The nanobody covers a surface of UPF0102 protein COB53_04335, from an unclassified Elusimicrobiota bacterium, formed by a helix near the N terminus and the strands and loop beside it. The helix presents aromatic and polar side chains, while the strands offer exposed backbone. Structures and outcomes alike are computed, so every statement about binding rests on a prediction rather than a measurement.

Target sequence: MFVEGVVSVQSGRDGEAFAEQFLTGKGWRILARNWRSAGAEVDLVGRDGETLVFVEVKLRTSNTFGTAAAAVGRVKQRKIIRASIGYIRKISHDGPIRFDVIAIDGKVVNHIPDAFRAEGYTL

Starting nanobody: QVQLQESGGGLVQAGGSLRLSCAASGTTVSTEVMGWYRQAPGKERELVAGIFGYDLLYYADSVKGRFTISRDNAKNTVYLQMNSLKPEDTAVYYCAVMRPRRGTYSLVVDYWGQGTQVTVSS

The predicted pose of the binder on its target:
Amino acid sequence: MFVEGVVSVQSGRDGEAFAEQFLTGKGWRILARNWRSAGAEVDLVGRDGETLVFVEVKLRTSNTFGTAAAAVGRVKQRKIIRASIGYIRKISHDGPIRFDVIAIDGKVVNHIPDAFRAEGYTL
Amino acid sequence: QVQLQESGGGLVQAGGSLRLSCAASGTTVSTEVMGWYRQAPGKERELVAGIFGYDLLYYADSVKGRFTISRDNAKNTVYLQMNSLKPEDTAVYYCAVMRPRRGTYSLVVDYWGQGTQVTVSS
Repeated sequence: MFVEGVVSVQSGRDGEAFAEQFLTGKGWRILARNWRSAGAEVDLVGRDGETLVFVEVKLRTSNTFGTAAAAVGRVKQRKIIRASIGYIRKISHDGPIRFDVIAIDGKVVNHIPDAFRAEGYTL
Repeated sequence: QVQLQESGGGLVQAGGSLRLSCAASGTTVSTEVMGWYRQAPGKERELVAGIFGYDLLYYADSVKGRFTISRDNAKNTVYLQMNSLKPEDTAVYYCAVMRPRRGTYSLVVDYWGQGTQVTVSS
């Protein structure tokens, strides 16, 4: 059973469309949607100022907020990091990077910046 | 033709409350992405609270738990209830209508209100 707002956002496509609206309302620029590289996918790629940010959008089925690690499991984190390397190389990005989560839970949006970190040499 | 008129600002002591109103004409608030922005002296305008598509709500971390955005569709008005006010909440508050750029979901502010001053004294 979904809260009314969650029912309206039932697909990854709907969640990604909302996330774009939300992030651009915060002043971000969106650079790519559904970026695929090295057998993995990133929901959105954007710029928050000079920072290149890779975003995972989660439609929550639980009541847990603010727990970034619980929102994106380790396997998915590694996949997102792998795909991000392809994008960084594609645009020759030479600045800060970040991995964020947007969690949609009922009617409330949580933007969790720096939700997880790339391990090792990512660049 | 869209016009946004803010009201409810003023001087208030720290710990106090204010309710801002944004009366809209030339559009219907229930179909718009609406937000409250604020601009403190010497700072950039920032999104404080918003009602987005699917009636999803956003609050900046600095105001979570203290501010509540809502709308009254019958009065065509959006509100910002501000509780437990702090001196750092002092700013001009702007109501905004945001709309997607053609062919995308990326939003731009299409209309701004005139702004209403909120001053929180210690």

Residues are numbered sequentially along each chain, not by an antibody convention. In the starting model, the nanobody's CDR2 rests on target Phe18, Gln21 and Phe22 and reaches the strand around target Val109. CDR3 lies against target Ala17, Glu20, Gln21 and Thr24, and framework residues Tyr37 and Leu47 meet target Gly25. Mutations always refer to the nanobody, and each mutant is compared with the parent, the best design up to that point.

Tyr58Leu in CDR2 with Thr104Val in CDR3 is predicted to impair binding. In the parent, Tyr58 lies against target Phe22 and Lys26, while Thr104 only grazes target Glu20 and Arg33. The mutant cannot be placed with confidence, so its contacts are unknown. Leucine may be a poor substitute for a flat ring against a phenylalanine and a lysine's hydrocarbon stem, but the hydroxyl lost at 104 could also matter.

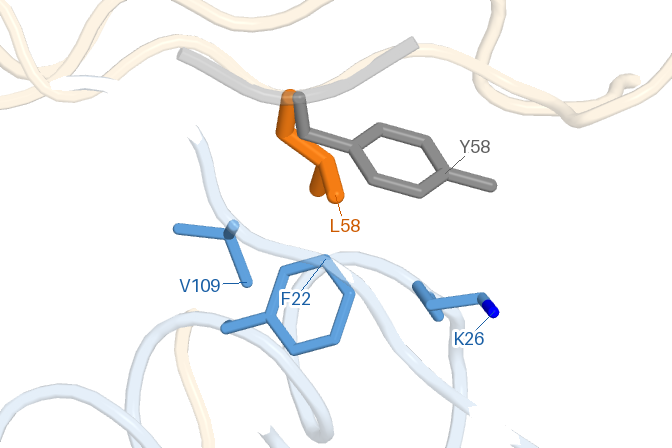
Tyr58Leu is overlaid on the parent's pose near target Phe22, Lys26 and Val109, with the old side chain gray, the new one orange and the target's residues blue. In every panel, a dashed line is a polar contact in that particular model; the description keeps to bonds found in a majority of the models.

Leu57Arg, in CDR2, makes a poorer predicted binder. Leu57 forms backbone-to-backbone hydrogen bonds with target Lys107 and Val109, and the mutant has no reliable pose. Arginine could in principle make the same bonds, so the contacts do not explain the loss. The new side chain may disturb the local backbone or put an unwelcome positive charge near the target lysine.

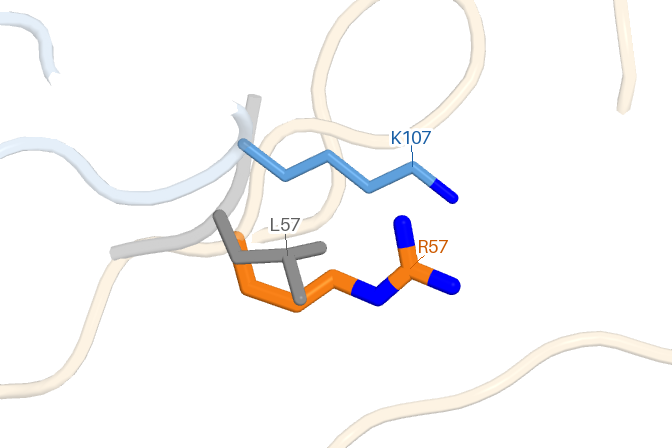
Leu57Arg is shown on the parent's pose beside target Lys107.

Tyr54Asn in CDR2 with Pro100Asn in CDR3 is predicted to improve binding. Tyr54 leans on target Ser8 and Val9, whereas Asn54 makes a backbone hydrogen bond to target Lys107. Pro100 has no steady partner, but Asn100 hydrogen-bonds to target Gln21, whose amide suits another amide because both can donate and accept. Nanobody Tyr105 also gains contact with target Val7 and a backbone bond with Gln21. The added hydrogen bonds plausibly account for the gain, though neither mutation can claim it alone. Both pass into the new parent.

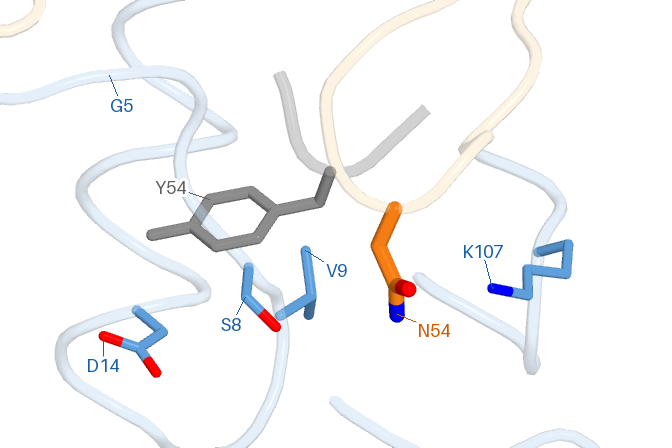
Tyr54Asn is shown with target Ser8, Val9, Asp14 and Lys107.

Tyr58Phe in CDR2 with Tyr105Pro in CDR3 leaves predicted binding about the same. Phe58 keeps the contacts with target Phe22 and Lys26, suggesting that the ring matters more than the hydroxyl. Pro105 still touches target Ala17 and Glu20, but gives up the tyrosine's contacts with Val3 and Val7 and its backbone bond with Gln21. Nanobody Asn100 loses its bond to target Gln21 too, and Asn54 replaces Phe52 against target Phe18. The contacts do not show why these losses cost so little. The parent stays.

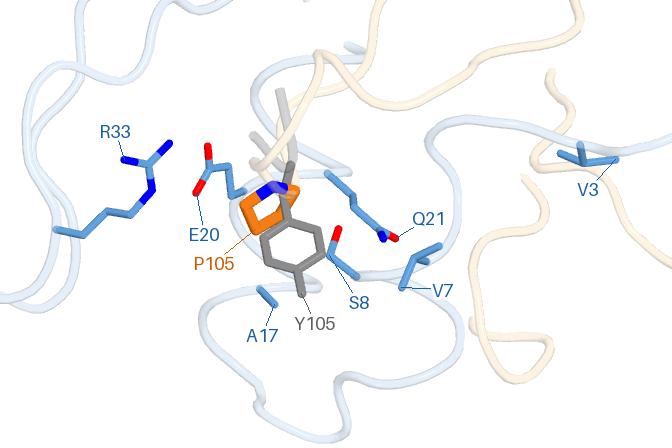
Tyr105Pro is shown among target Val3, Val7, Ala17, Glu20 and Gln21.

Thr31Phe in CDR1 with Asn100Met in CDR3 gives a far poorer predicted binder. Thr31 only brushes target Val6, while Asn100 hydrogen-bonds to target Gln21. The mutant's placement is uncertain. Methionine cannot reproduce the amide's bond, but earlier designs hold their pose without that bond, so the added bulk at either position may also contribute.

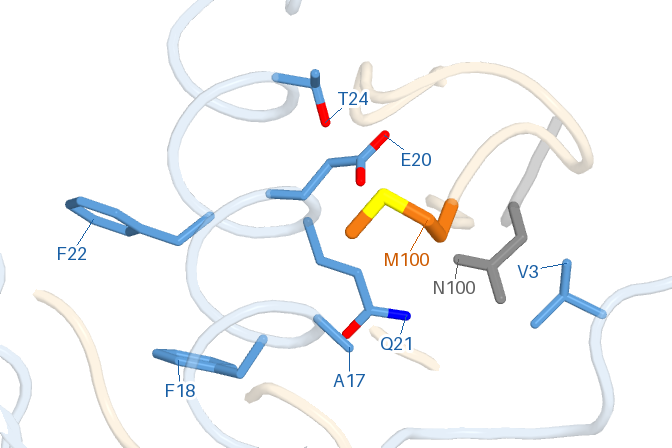
Asn100Met is laid onto the parent's pose near target Phe18, Glu20, Gln21 and Thr24.

Gly53Ile, in CDR2, makes no appreciable difference to predicted binding. The glycine scarcely reaches target Val6 and Val7. Isoleucine settles against target Ala17, Phe18 and Gln21 and adds a backbone hydrogen bond to Gln21, while nanobody Tyr105 trades its contact with target Val7 for one with Gln21. There is evidently room for a branched hydrophobic side chain, but the extra contacts bring no clear benefit, and the parent is unchanged.

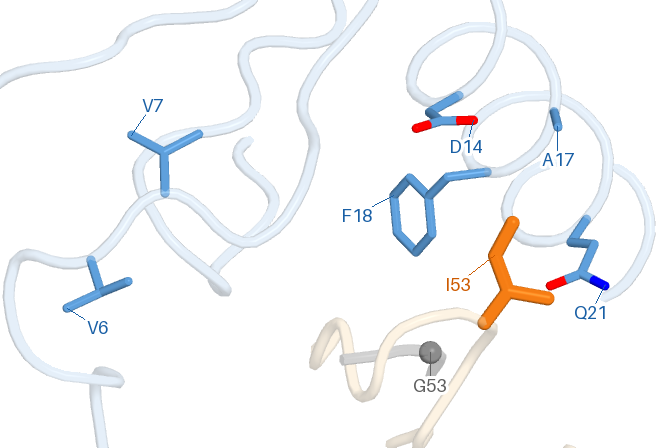
Gly53Ile is shown with target Val6, Val7, Ala17, Phe18 and Gln21.

Thr31Ser in CDR1 with Leu107His in CDR3 is predicted to impair binding severely. The parent's Leu107 rests on target Gln21 and makes a backbone hydrogen bond to target Thr24, and Thr31 is only marginally in contact. No dependable pose emerges. A rigid, polar imidazole may fit the helix less well than leucine does, although the serine cannot be cleared just because it is a conservative change.

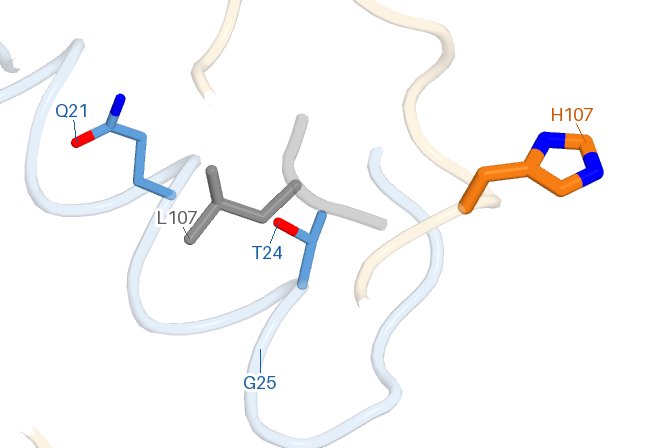
Leu107His is superimposed on the parent's pose beside target Gln21, Thr24 and Gly25.

Thr31Asp in CDR1 with Leu57Trp in CDR2 is a much poorer predicted binder. It puts a charge at the position bordering target Val6 and a large ring on the residue that pairs with the backbone of target Lys107 and Val109. The model cannot settle on a pose. As with arginine, a larger side chain at 57 may upset that pairing. Thr31 might also help shape the nanobody's loops, but it is never changed alone.

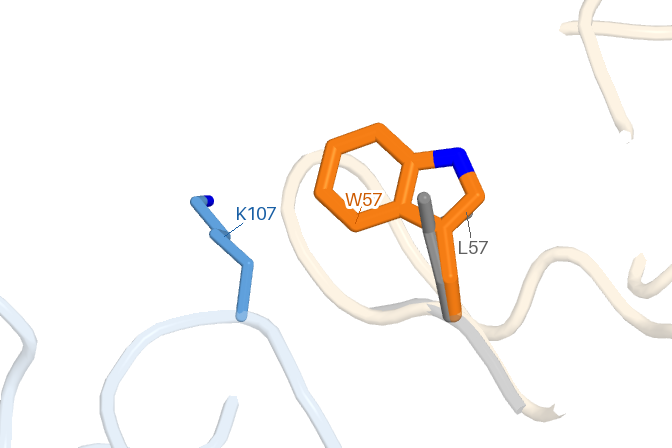
Leu57Trp is placed on the parent's pose next to target Lys107.

Gly53Ile with Leu56Met, both in CDR2, is predicted to improve binding. Ile53 again meets target Phe18 and Gln21 and makes its backbone bond to Gln21. Met56 keeps the leucine's contacts with target Val9, Phe18, Ile104 and Lys107, and extends to Gly106. Elsewhere, nanobody Thr104 gains contact with target Arg33, and Tyr105 leaves target Val7. Since Gly53Ile alone is neutral on this same parent, methionine appears to make the difference, at least alongside isoleucine. Its longer, flexible chain may follow this largely hydrophobic patch more closely. Both mutations are carried forward.

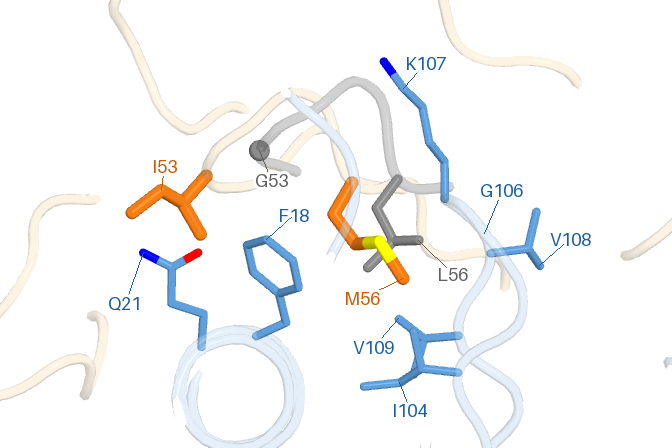
Leu56Met and Gly53Ile are shown with target Phe18, Gln21, Ile104, Gly106 and Lys107.

Val33Phe, in CDR1, yields a better predicted binder. Valine hardly reaches target Gln21, whereas the larger ring lies against it, probably filling spare space beside the glutamine. The interface adjusts elsewhere as well: nanobody Tyr58 gains target Phe18, framework Lys64 bonds to the backbone of target Val109, and Met56 loses target Lys107. The gain belongs to this single mutation, though it may arise partly through those shifts. This mutant becomes the parent.

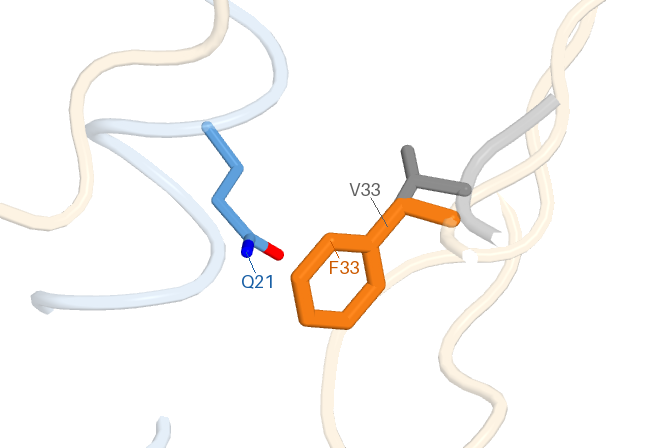
Val33Phe is shown beside target Gln21.

Tyr58Pro in CDR2 with Tyr105Trp in CDR3 is predicted to impair binding greatly. Tyr58 now spans target Phe18, Phe22 and Lys26, and Tyr105 covers target Ala17 and Glu20 while bonding to the backbone of Gln21. The mutant has no trustworthy pose. Proline removes the ring at 58 and constrains the backbone next to the strand pairing, while tryptophan may be too bulky at 105. Either could be responsible.

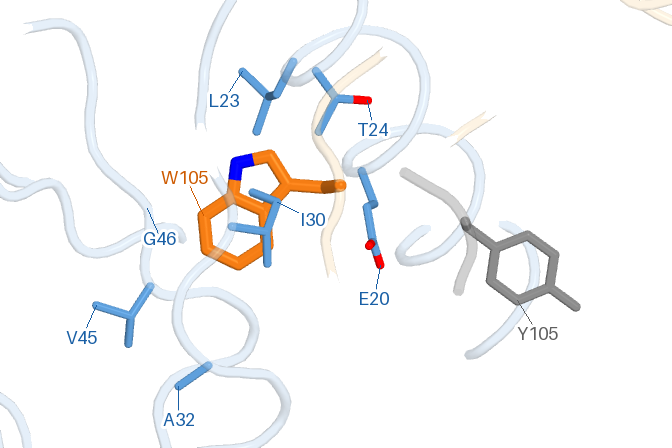
Tyr105Trp is overlaid on the parent's pose near target Glu20, Leu23, Thr24 and Ile30.

With Tyr58Trp in CDR2 and Asn100His in CDR3, the nanobody is a far poorer predicted binder. Yet Trp58 keeps target Phe18, Phe22 and Lys26 and adds Val109, and His100 still hydrogen-bonds to target Gln21. The only contact lost is the backbone bond between nanobody Tyr105 and target Gln21, which the neutral Pro105 mutant also lacks. The larger rings may strain the fit, but the contacts do not explain so large a drop.

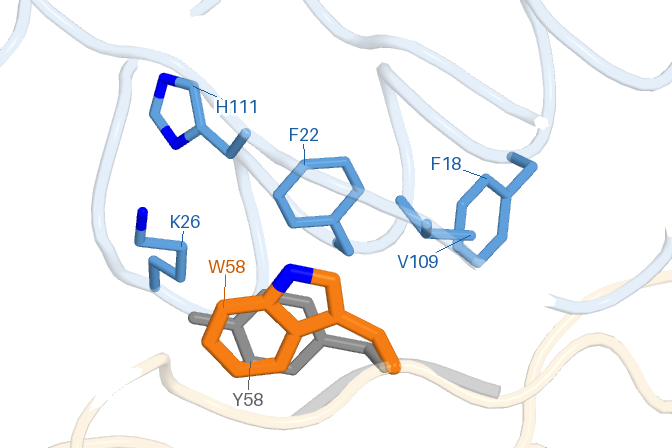
Tyr58Trp is shown among target Phe18, Phe22, Lys26, Val109 and His111.

Tyr105Met with Ser106Met, adjacent in CDR3, is predicted to impair binding sharply. In the parent, Ser106 hydrogen-bonds to target Glu20 through both backbone and side chain, and touches target Thr24. A small hydroxyl suits that carboxylate, and methionine offers no equivalent donor. With no secure pose, this loss cannot be separated from removing the tyrosine ring over target Ala17 and Glu20.

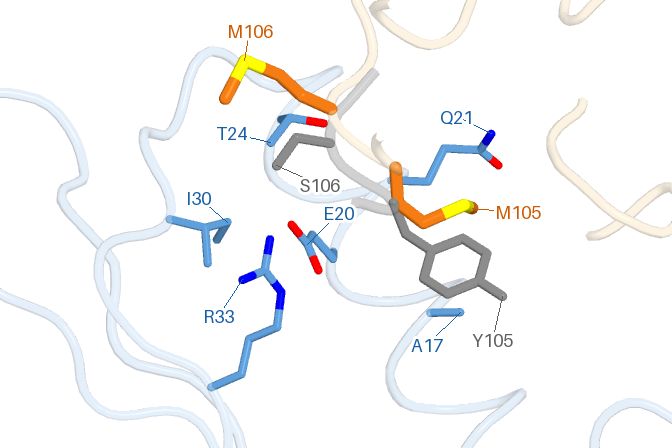
Tyr105Met and Ser106Met are shown with target Ala17, Glu20, Gln21 and Thr24.

Asn54Asp with Met56Ala, both in CDR2, produces a much poorer predicted binder. By this stage Asn54 hydrogen-bonds to target Asp14 as well as making its backbone bond to target Lys107, and Met56 rests on target Phe18 and Ile104. The mutant's pose is unresolved. Aspartate would set one negative charge against another, and alanine would leave the hydrophobic patch uncovered, so both changes are plausible causes.

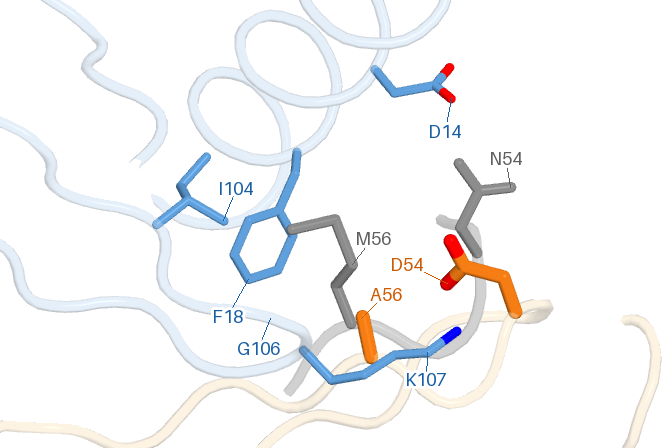
Asn54Asp and Met56Ala are laid onto the parent's pose near target Asp14, Phe18, Ile104 and Lys107.

Phe52Tyr in CDR2 with Tyr105Leu in CDR3 is predicted to impair binding heavily. Phe52 sits among target Phe18, Gln21 and Phe22, where an added hydroxyl might be crowded or lack a partner. Leucine at 105 may cover target Ala17 and Glu20 less well than tyrosine. Both explanations are tentative, since the mutant cannot be positioned reliably.

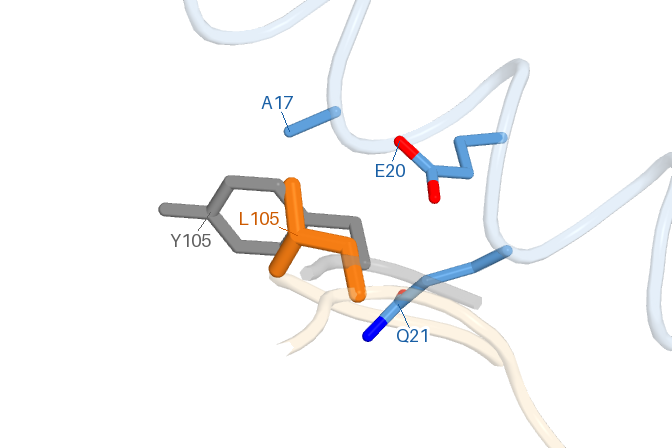
Tyr105Leu is shown with target Ala17, Glu20 and Gln21.

Met56Leu in CDR2 with Tyr105Leu in CDR3 makes a far poorer predicted binder. It alters the side chains resting on target Phe18 and Ile104 and on target Ala17 and Glu20, and gives no convincing pose. Earlier parents dock with Leu56, so suspicion falls on Leu105, which the preceding mutant shares, although the reversion may add to the loss. Proline is tolerated at 105 in an earlier parent, so lacking an aromatic ring is unlikely to be the whole explanation.

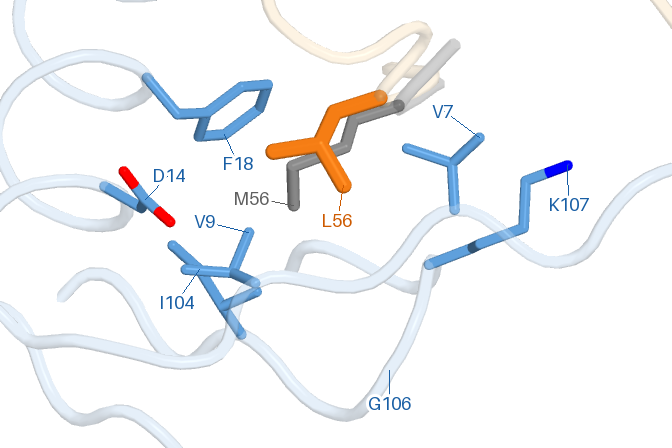
Met56Leu is shown with target Val9, Phe18, Ile104, Gly106 and Lys107.

The best design overall is the Val33Phe mutant, which also carries Gly53Ile, Tyr54Asn, Leu56Met and Pro100Asn. It is a far better predicted binder than the starting nanobody, and its interface is modelled with confidence.

Final nanobody: QVQLQESGGGLVQAGGSLRLSCAASGTTVSTEFMGWYRQAPGKERELVAGIFINDMLYYADSVKGRFTISRDNAKNTVYLQMNSLKPEDTAVYYCAVMRNRRGTYSLVVDYWGQGTQVTVSS

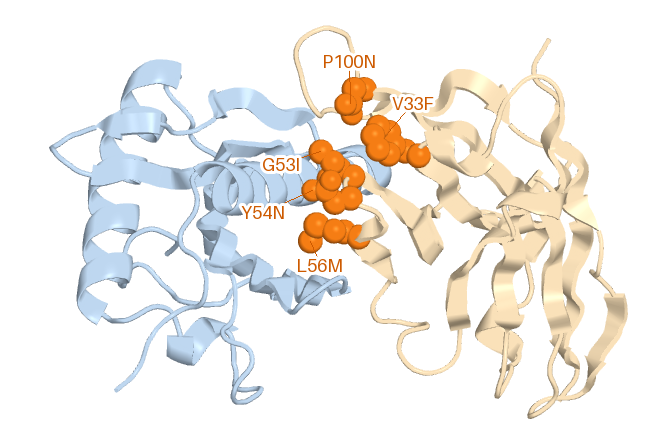
The final complex is shown with the target pale blue, the nanobody pale orange and the side chains that differ from the start as orange spheres.

The predictions favor a binder that surrounds target Gln21 and covers the hydrophobic surface beside it. In the nanobody, Phe33, Phe52, Ile53 and Leu107 enclose that glutamine, and Asn100 gives it a hydrogen-bond partner. Target Phe18, Phe22 and Lys26 appear to suit a tyrosine or phenylalanine at nanobody position 58, and target Phe18 and Ile104 a flexible methionine at 56, paired with Ile53. Around this core, the models favor small, neutral hydrogen-bond donors facing the target's acids, with Asn54 at Asp14 and Ser106 at Glu20. They also retain nanobody Tyr105 over target Ala17 and Glu20, the backbone pairing of Leu57 with target Lys107, and framework bonds from Tyr37 to target Gly25 and from Lys64 to target Val109 and Asn110.

The clearest change to avoid is arginine at nanobody position 57, which is predicted to impair binding on its own. Other warnings come from paired mutations and are less certain: tryptophan at 57; leucine, proline or tryptophan at 58; leucine, methionine or tryptophan at 105; an acid at 54; alanine at 56; and replacing Thr31, Phe52, Asn100, Ser106 or Leu107. Extra contacts do not by themselves improve predicted binding, and the models favor side chains that fill the available space while keeping the surrounding hydrogen bonds.